# Fitting a minibinder to an N-acetyltransferase surface

This site on an N-acetyltransferase domain-containing protein from Bacteroidota poses a mixed chemical problem. Leucine, proline and phenylalanine side chains lie among glutamates, glutamines and lysines, so a binder has to cover nonpolar surface while leaving the polar groups either solvated or paired.

Target sequence: MITTASLVLRRLDLGDAPFIFQLLNTPSWKQYIGERNIKTLADAEGYIEKTIASFNELGFGPWCITLKANGQPIGICGLYQRSYLDAPDLGFAILPDYEGKGLAYESCLAVLDNVKTNHTFSGLYATTSADNTRSQNLLNRCGFNFLREITTPTGEQLNLYYLSLS

Starting minibinder, 67 residues: MRELSESEKKYLASLFGGSNFDFFEKFSSPEILKDFADHIKRLLEKGNFEAFERQLPVYLEMIRLMQ

Computed backbone of the complex, before any changes:
């Protein structure tokens, strides 16, 4: 569990399926984490089970962002291991109603601090679509620098960012 | 079962924690209603009692309103 000024970042559990269903159907999710065709709560549970497995098997995964004041889930922030990258990839998404409040940035800084404390990675990646200037600016504020453009195995074109932790 | 009104959807959304009206529109169809019921059953089977206790009443209220 990670605590910040405004937020508590916790592991997902199956009770978060309605929230995950909502989040994974937002445009922001499709741009950063990759398309999921989440049509049912069972699909959302499948995503949650994968995040649980990630923490158990890799020692990292996405955190559920909750408001400290009332415990309400508002987003996800954490690390993913992509088949085409040789280090973890930072990803985040916030429900539209909570955008523009600095909460994604607060979450990203907290995850990065947690990584520095609990892992020995040489660096982290992050990817964005080329037209997502808001996320590009957030990544720059977190210390990520543009590295190059990439094409994923599924043909998606992304901007690749890198943060050195050494 | 009858369709829910817009005000009934907002009411049910408030019971879920109120963050997204669009989420609740998907649970107004018979197909999605079963999806929610199955999710509730899985919470119980997996021992997620806190979520079960929070979500079962919302499901039951939705059924009551759709009668």
């Amino acid at each position: 569990m990670i605590t910040t000024a405004s937020l508590v970042l916790r592991r997902l559990d199956l009770g978060d399926a309605p929230f995950i269903f909502q989040l994974l159907n937002t445009p922001s999710w499709k741009q950063y984490i990759g398309e999921r065709n989440i049509k049912t709560l069972a699909d959302a549970e499948g995503y949650i089970e994968k995040t649980i497995a990630s923490f158990n098997e890799l020692g990292f995964g996405p955190w559920c962002i909750t408001l400290k004041a009332n415990g309400q889930p508002i987003g996800i922030c954490g690390l993913y291991q992509r088949s085409y990258l040789d280090a973890p990839d930072l990803g985040f998404a916030i429900l539209p109603d909570y955008e523009g409040k600095g909460l994604a940035y607060e979450s990203c800084l907290a995850v990065l601090d947690n990584v520095k404390t609990n892992h020995t990675f040489s660096g982290l990646y992050a990817t964005t679509s080329a037209d997502n200037t808001r996320s590009q600016n957030l990544l720059n504020r977190c210390g990520f620098n543009f590295l190059r453009e990439i094409t994923t195995p599924t043909g998606e074109q992304l901007n690749l960012y890198y943060l050195s932790l050494s | 079962m009858r369709e829910l009104s817009e005000s009934e959807k907002k009411y049910l959304a408030s019971l879920f924690g109120g963050s997204n009206f669009d989420f609740f529109e998907k649970f107004s169809s018979p197909e999605i209603l079963k999806d929610f019921a199955d999710h509730i059953k899985r919470l119980l089977e997996k021992g997620n009692f806190e979520a079960f206790e929070r979500q079962l009443p919302v499901y039951l209220e939705m059924i009551r309103l759709m009668q």

All structures here were computed, and every statement about binding rests on a prediction of the interface, with nothing measured.

In the starting model, the binder's third helix lay across target Leu14 and Leu41 and formed salt bridges to target Glu45 and Glu49. Its second helix met target Phe21, while its first helix and the following loop reached target Pro18 and Gln72.

## Step 1: H39Y

Given H39Y, the binder was predicted to bind about as well as the starting design, and the edit was dropped. Binder His39, in helix 3, had rested against target Leu41 and hydrogen-bonded to Glu45. Tyrosine reached farther, bonding to the backbone of target Leu14 and Gly15 and touching Ala17, Pro18, Leu41 and Glu45. Losing the bond to the carboxylate may have offset the wider coverage.

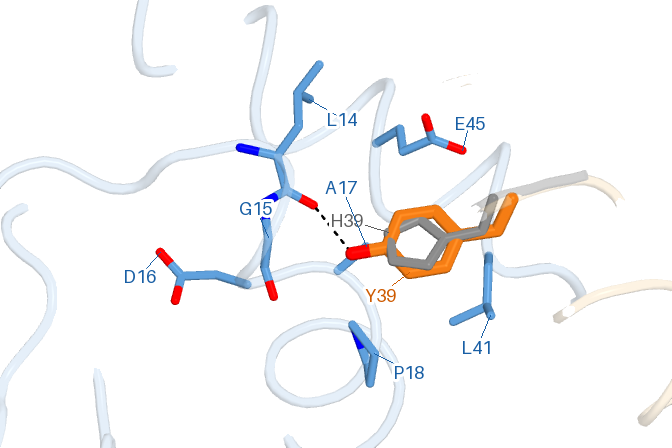
H39Y near target Leu14, Gly15, Leu41 and Glu45, with the old side chain gray, the new one orange and target residues blue. Each close-up shows one of several predicted models, with close polar atoms joined by dashes; a bond that most other predictions lack is treated as absent in the text.

## Step 2: K46H

When K46H was applied, predicted binding stayed flat, so lysine remained. Either side chain at this helix 3 position contacted target Leu14, but histidine gave up the salt bridge to target Glu49. That suggests the bridge contributed little, as is common for ion pairs open to water.

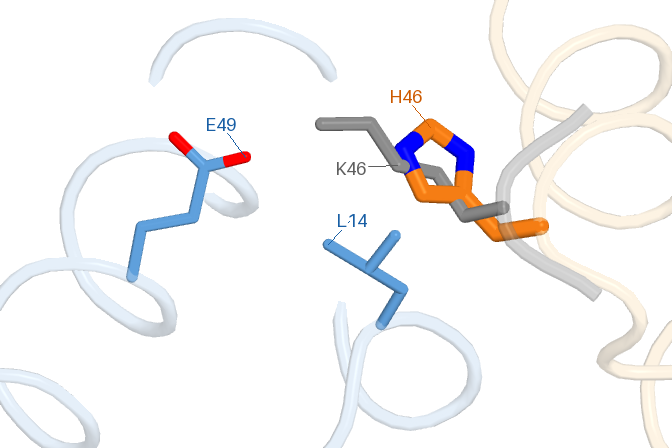
K46H beside target Leu14 and Glu49.

## Step 3: F23M

The F23M mutant preserved modelled binding and was not carried forward. In helix 2, methionine kept phenylalanine's contact with target Phe21 and added target Leu41, while binder Phe27 also came against target Phe21. A flexible nonpolar chain could apparently stand in for the ring.

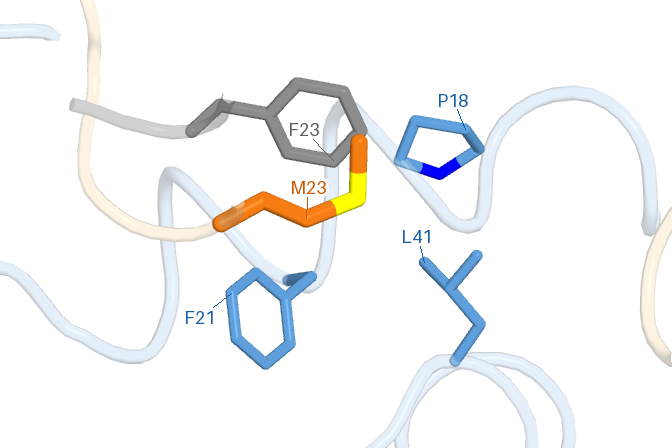
F23M among target Pro18, Phe21 and Leu41.

## Step 4: Y11I, N20T and F23Y

With Y11I, N20T and F23Y, the binder was expected to bind worse, and the set was discarded. Binder position 11, in helix 1, made no lasting target contact in either form, and loop residue 20 lost its glancing touch on target Gln22. Binder Tyr23 spanned target Phe21 and Leu41, much as methionine had. These contacts offer no clear explanation for the decline.

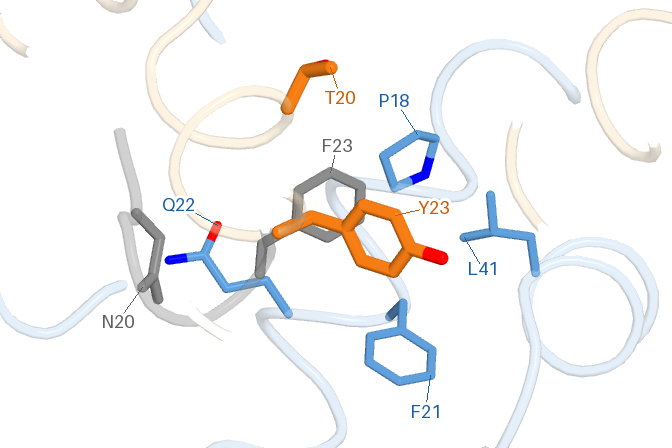
F23Y and N20T near target Pro18, Phe21, Gln22 and Leu41.

## Step 5: S19P, D22G and F23Y

When S19P, D22G and F23Y were applied, predicted binding went up, making this the best design so far. Binder Tyr23 again spanned target Phe21 and Leu41. Next door, Gly22 made a backbone hydrogen bond to target Gln22, where aspartate had found no steady partner. In the binder loop, Pro19 gave up serine's faint contacts. Binder Phe27 gained contact with target Phe21, and binder Lys26 came near the similarly charged target Lys30.

Because F23Y also appeared in step 4, the accompanying edits probably made the difference. Glycine may have eased the backbone toward its partner and proline may have stiffened the loop, but neither was tested alone.

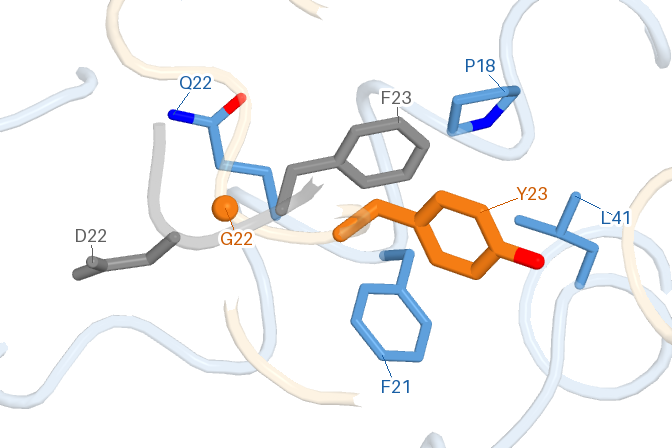
F23Y and D22G near target Phe21, Gln22 and Leu41.

## Step 6: F21M, G22A and D35Q

The mutant carrying F21M, G22A and D35Q showed diminished computed binding and was set aside. Binder positions 21 and 22, in helix 2, both lost backbone hydrogen bonds to target Gln22. In helix 3, Gln35 reproduced aspartate's contacts with target Thr40 and Leu41, including the bond to the Leu41 backbone. The helix 2 edits are therefore the likelier cause, although removing aspartate's charge could also have mattered.

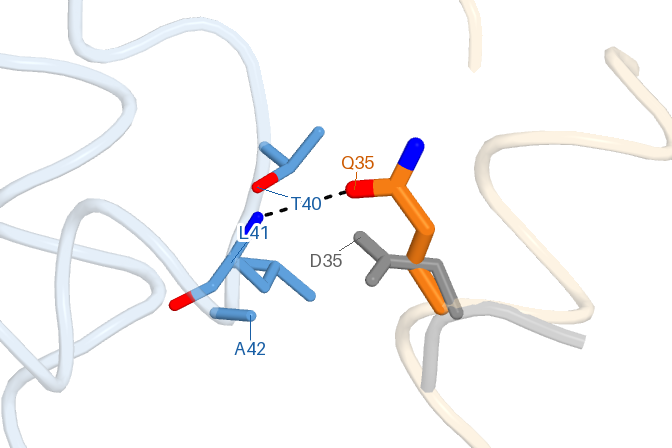
D35Q beside target Thr40, Leu41 and Ala42.

## Step 7: F16Y, Y23R and F27M

Given F16Y, Y23R and F27M, the binder was predicted to bind far worse, and none was kept. The pose shifted, and binder residue 16, in helix 1, traded target Pro18 for Pro73. Binder Arg23 still met target Phe21 and hydrogen-bonded to Asn25, but it left Leu41 and brought positive charge near Lys30. Binder Met27 lost the loop phenylalanine's contacts with target Phe21 and Lys39, and the bond from binder Gly22 to target Gln22 disappeared. Together the edits seem to have dismantled a nonpolar cluster.

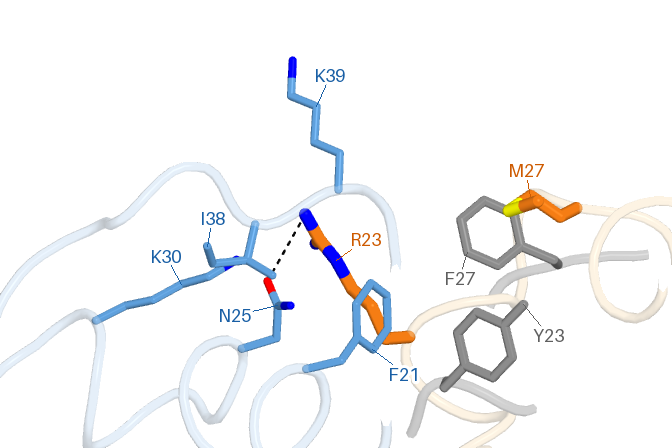
Y23R and F27M near target Phe21, Asn25, Lys30 and Lys39, with the old binder laid onto the new pose.

## Step 8: K26A

When K26A was applied, modelled binding rose, and this became the best design so far. Binder Lys26, in helix 2, had sat close to target Lys30. Alanine removed that charge and tucked its methyl group against target Phe21, while the binder's own Phe21 gained contact with target Phe19. The gain belongs to this single edit, plausibly through relieved repulsion and a closer nonpolar fit.

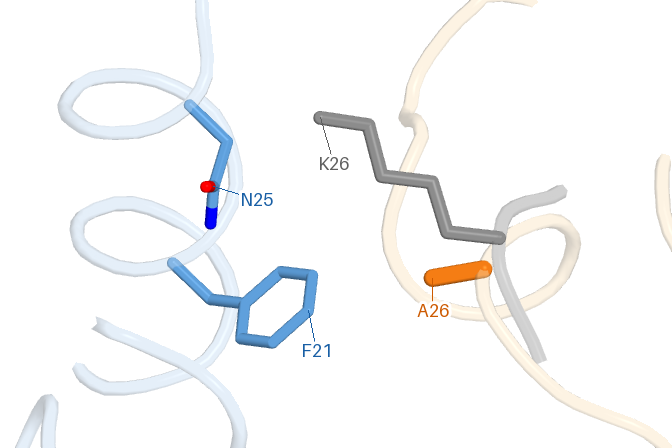
K26A beside target Phe21 and Asn25.

## Step 9: N20T, F36M and L44K

In the N20T, F36M and L44K mutant, predicted binding was diminished, so the step 8 design stood. Binder Thr20 exchanged asparagine's hydrogen bonds to target Gln22 and Asp97 for contact with target Pro18 and Phe19, which binder Phe21 vacated. In helix 3, Met36 only grazed target Leu41, where phenylalanine had sat firmly. Binder position 44 had no steady target contact before or after, so any effect of the lysine was presumably indirect.

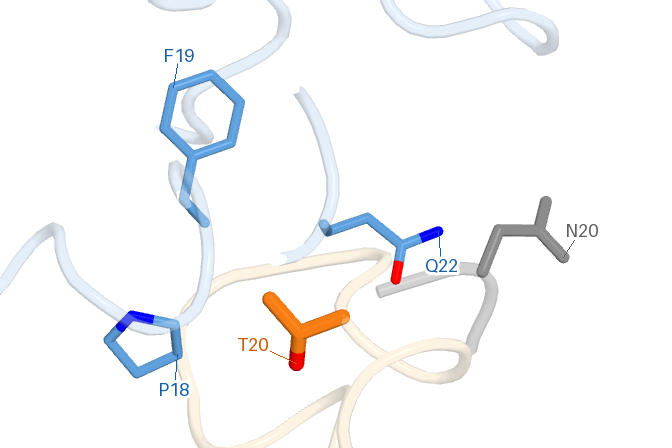
N20T near target Pro18, Phe19 and Gln22, with the old binder superposed on the new pose.

## Step 10: G22P, Y23F and A26T

With G22P, Y23F and A26T, the binder was expected to bind worse, and these helix 2 edits were dropped. Binder Pro22 pressed against target Gln22, and binder Thr26 hydrogen-bonded to that glutamine while retaining target Phe21. Binder residue 23, however, left target Phe21 and Leu41 for Pro18. That displacement may have been the cost. Phenylalanine here had reached target Phe21 at the start, so the bulkier neighbours may have helped move it.

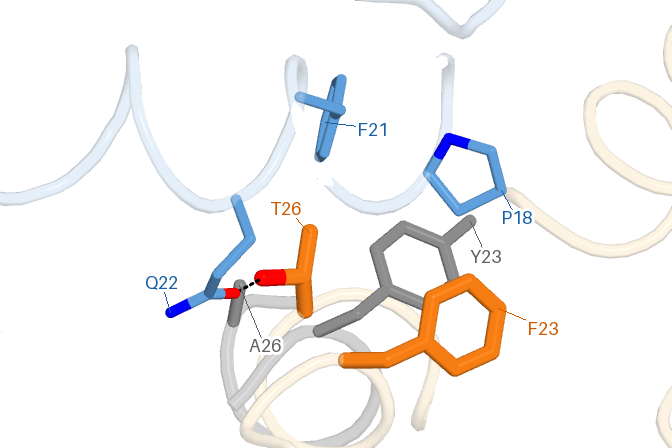
Y23F and A26T near target Pro18, Phe21 and Gln22, with the old binder laid onto the new pose.

## Step 11: F21H, A26H and D35S

When F21H, A26H and D35S were applied, computed binding fell steeply, and the set was rejected. Binder His21 lost phenylalanine's contacts with target Pro18, Phe19 and Gln22, and binder His26 left target Phe21 and merely brushed Lys30. Binder Ser35 kept the bond to the target Leu41 backbone but lost Thr40. The pose shifted, and binder Phe16 and Tyr23 lost their nonpolar partners, suggesting a broad disruption that no single edit can be blamed for.

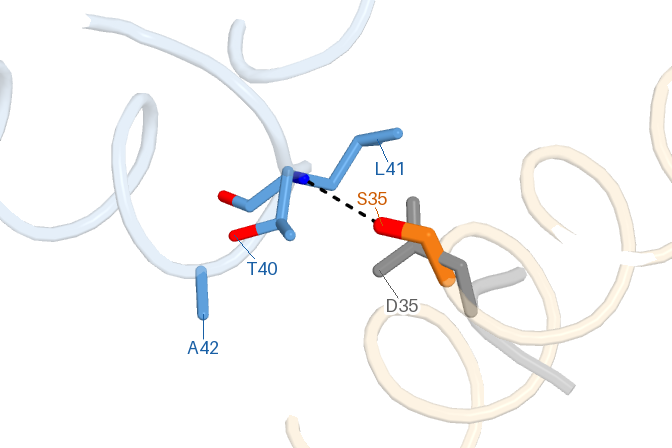
D35S beside target Thr40, Leu41 and Ala42.

## Step 12: F16M, N20T and F36M

The F16M, N20T and F36M mutant had enhanced predicted binding and became the best design so far. Binder Met16 kept contact with target Pro18, and Thr20 joined it there at the expense of asparagine's hydrogen bonds. Binder Met36 again only skimmed target Leu41. Binder Pro19 settled against target Gln72 and Leu95, and the backbone of binder Tyr23 bonded to target Gln22.

Step 9 had the same parent and shared N20T and F36M. The reversal therefore reflects adding F16M, retaining binder Leu44, or both. Methionine may fit this arrangement better, or the leucine may support the binder's fold.

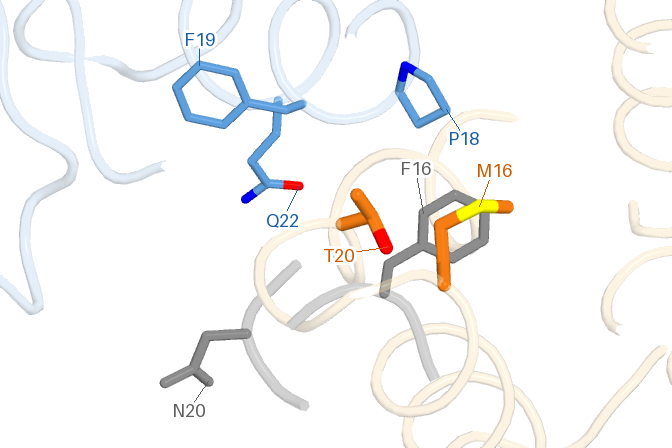
N20T and F16M near target Pro18, Phe19 and Gln22, with the old binder superposed on the new pose.

## Step 13: T20S, P30E and L33V

Given T20S, P30E and L33V, the binder was predicted to bind far worse, and the edits were discarded. Binder Ser20 stayed on target Pro18 and gained a backbone bond to target Gln22, but binder Gly22 and Tyr23 lost theirs, and binder Phe27 left target Lys39. Binder positions 30 and 33, early in helix 3, had no lasting target contact in either design. They may help position helix 2, though the contacts alone hardly explain so large a drop.

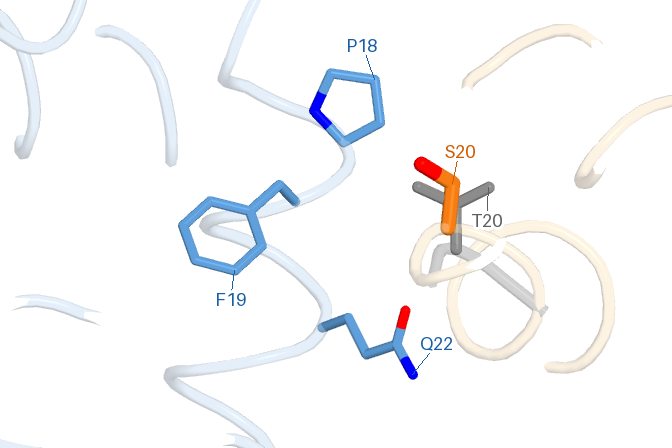
T20S beside target Pro18, Phe19 and Gln22.

## Step 14: G18L

When G18L was applied, modelled binding stayed level, and glycine was retained. This loop residue had scarcely reached target Gln72, whereas leucine made a backbone hydrogen bond to it and covered target Pro18 and Phe19. Meanwhile binder Pro19 lost target Gln72 and gained Tyr98, and binder Thr20 moved from target Pro18 to Gln22. The loop appears to have redistributed its contacts without net benefit.

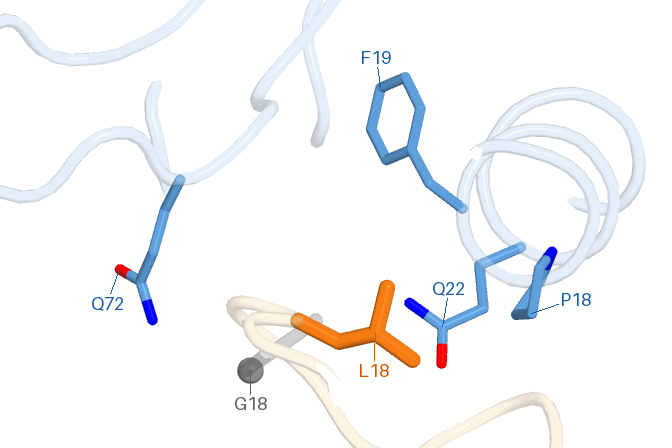
G18L among target Pro18, Phe19, Gln22 and Gln72.

## Step 15: P19G, R42H and L43M

The P19G, R42H and L43M mutant preserved computed binding and was not adopted. Binder Gly19 had only faint contact with target Gln72 and Leu95, where proline had rested. In helix 3, His42 replaced arginine's salt bridge to target Glu45 with a hydrogen bond, and Met43 took over leucine's place on target Leu14. Binder Lys46 also lost its bridge to target Glu49, again suggesting that these ion pairs were dispensable.

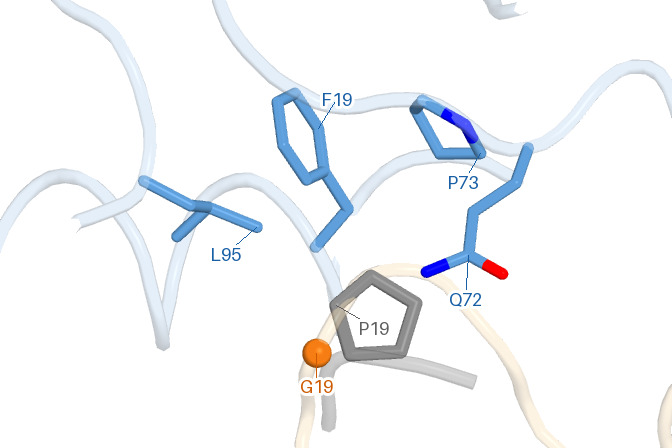
P19G near target Phe19, Gln72, Pro73 and Leu95.

## Step 16: G17S, M36Y and H39I

With G17S, M36Y and H39I, the binder was expected to bind far worse, and the set was dropped. Beforehand, binder loop residue Gly17 had lightly touched target Gln72, binder Met36 had grazed target Leu41, and binder His39 had engaged target Leu41 and Glu45. The variant could not be placed reliably on the target, so there are no new contacts to interpret. Restricting the loop, crowding helix 3 and removing a hydrogen-bonding group are all possible causes.

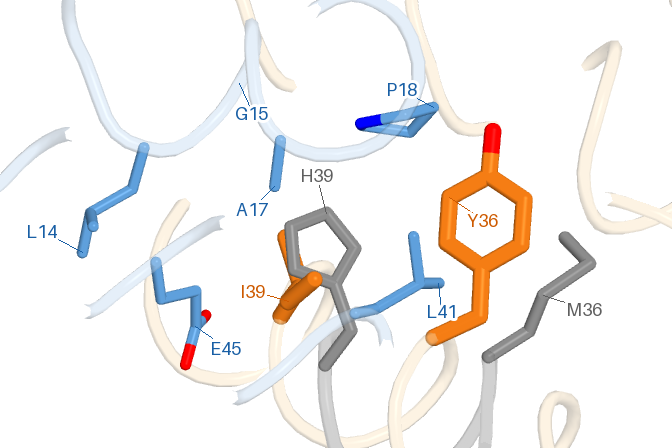
H39I and M36Y with target Leu14, Pro18, Leu41 and Glu45.

## Step 17: T20S, F21G and A51I

When T20S, F21G and A51I were applied, predicted binding went down, and none was kept. In helix 4, Ile51 reached target Asp13 and Leu14, where alanine had only brushed Gly15. However, binder residue 20 left target Pro18, binder Tyr23 lost its bond to target Gln22, and binder Phe27 left target Lys39. Binder position 21 made little contact either way, but glycine there may have loosened helix 2.

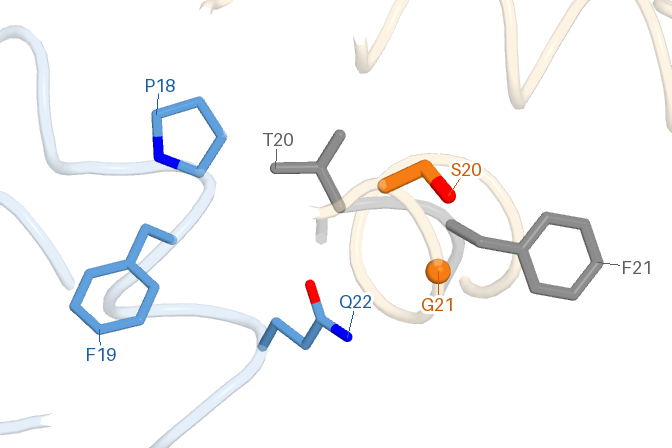
T20S and F21G near target Pro18, Phe19 and Gln22.

## The final design: F16M, S19P, N20T, D22G, F23Y, K26A and F36M

The best design overall came from step 12 and included the edits from steps 5 and 8. It was predicted to bind far better than the start, with a confidently modelled interface.

Final sequence: MRELSESEKKYLASLMGGPTFGYFEAFSSPEILKDMADHIKRLLEKGNFEAFERQLPVYLEMIRLMQ

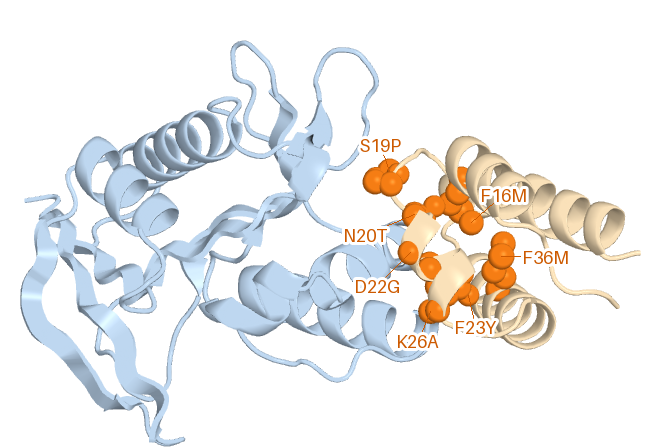
The final complex, with the target pale blue, the binder pale orange and side chains that differ from the start as orange spheres.

## What this target wants

The predictions favor nonpolar cover over target Pro18, Phe21 and Leu41. On the binder, that meant methionine or phenylalanine at 16, a large uncharged residue such as tyrosine at 23, and phenylalanine at 27. The clearest single preference was alanine over lysine at binder position 26, near target Lys30. Binder Gly22 accompanied backbone bonding to target Gln22, while binder Pro19 and Thr20 belonged to improved combinations without being shown to be essential.

Along binder helix 3, the predictions favor keeping Asp35 bonded to the target Leu41 backbone, a hydrogen-bonding ring at 39, a partner for target Glu45 at 42, and a nonpolar chain at 43 against target Leu14. The salt bridges appeared negotiable, and extra contacts alone brought no assured gain. The predictions argue against positive charge near target Lys30. Less certainly, because the edits came in groups, they also argue against enlarging binder positions 22 and 26, replacing binder Phe21, or assuming that residues without target contacts can be changed freely.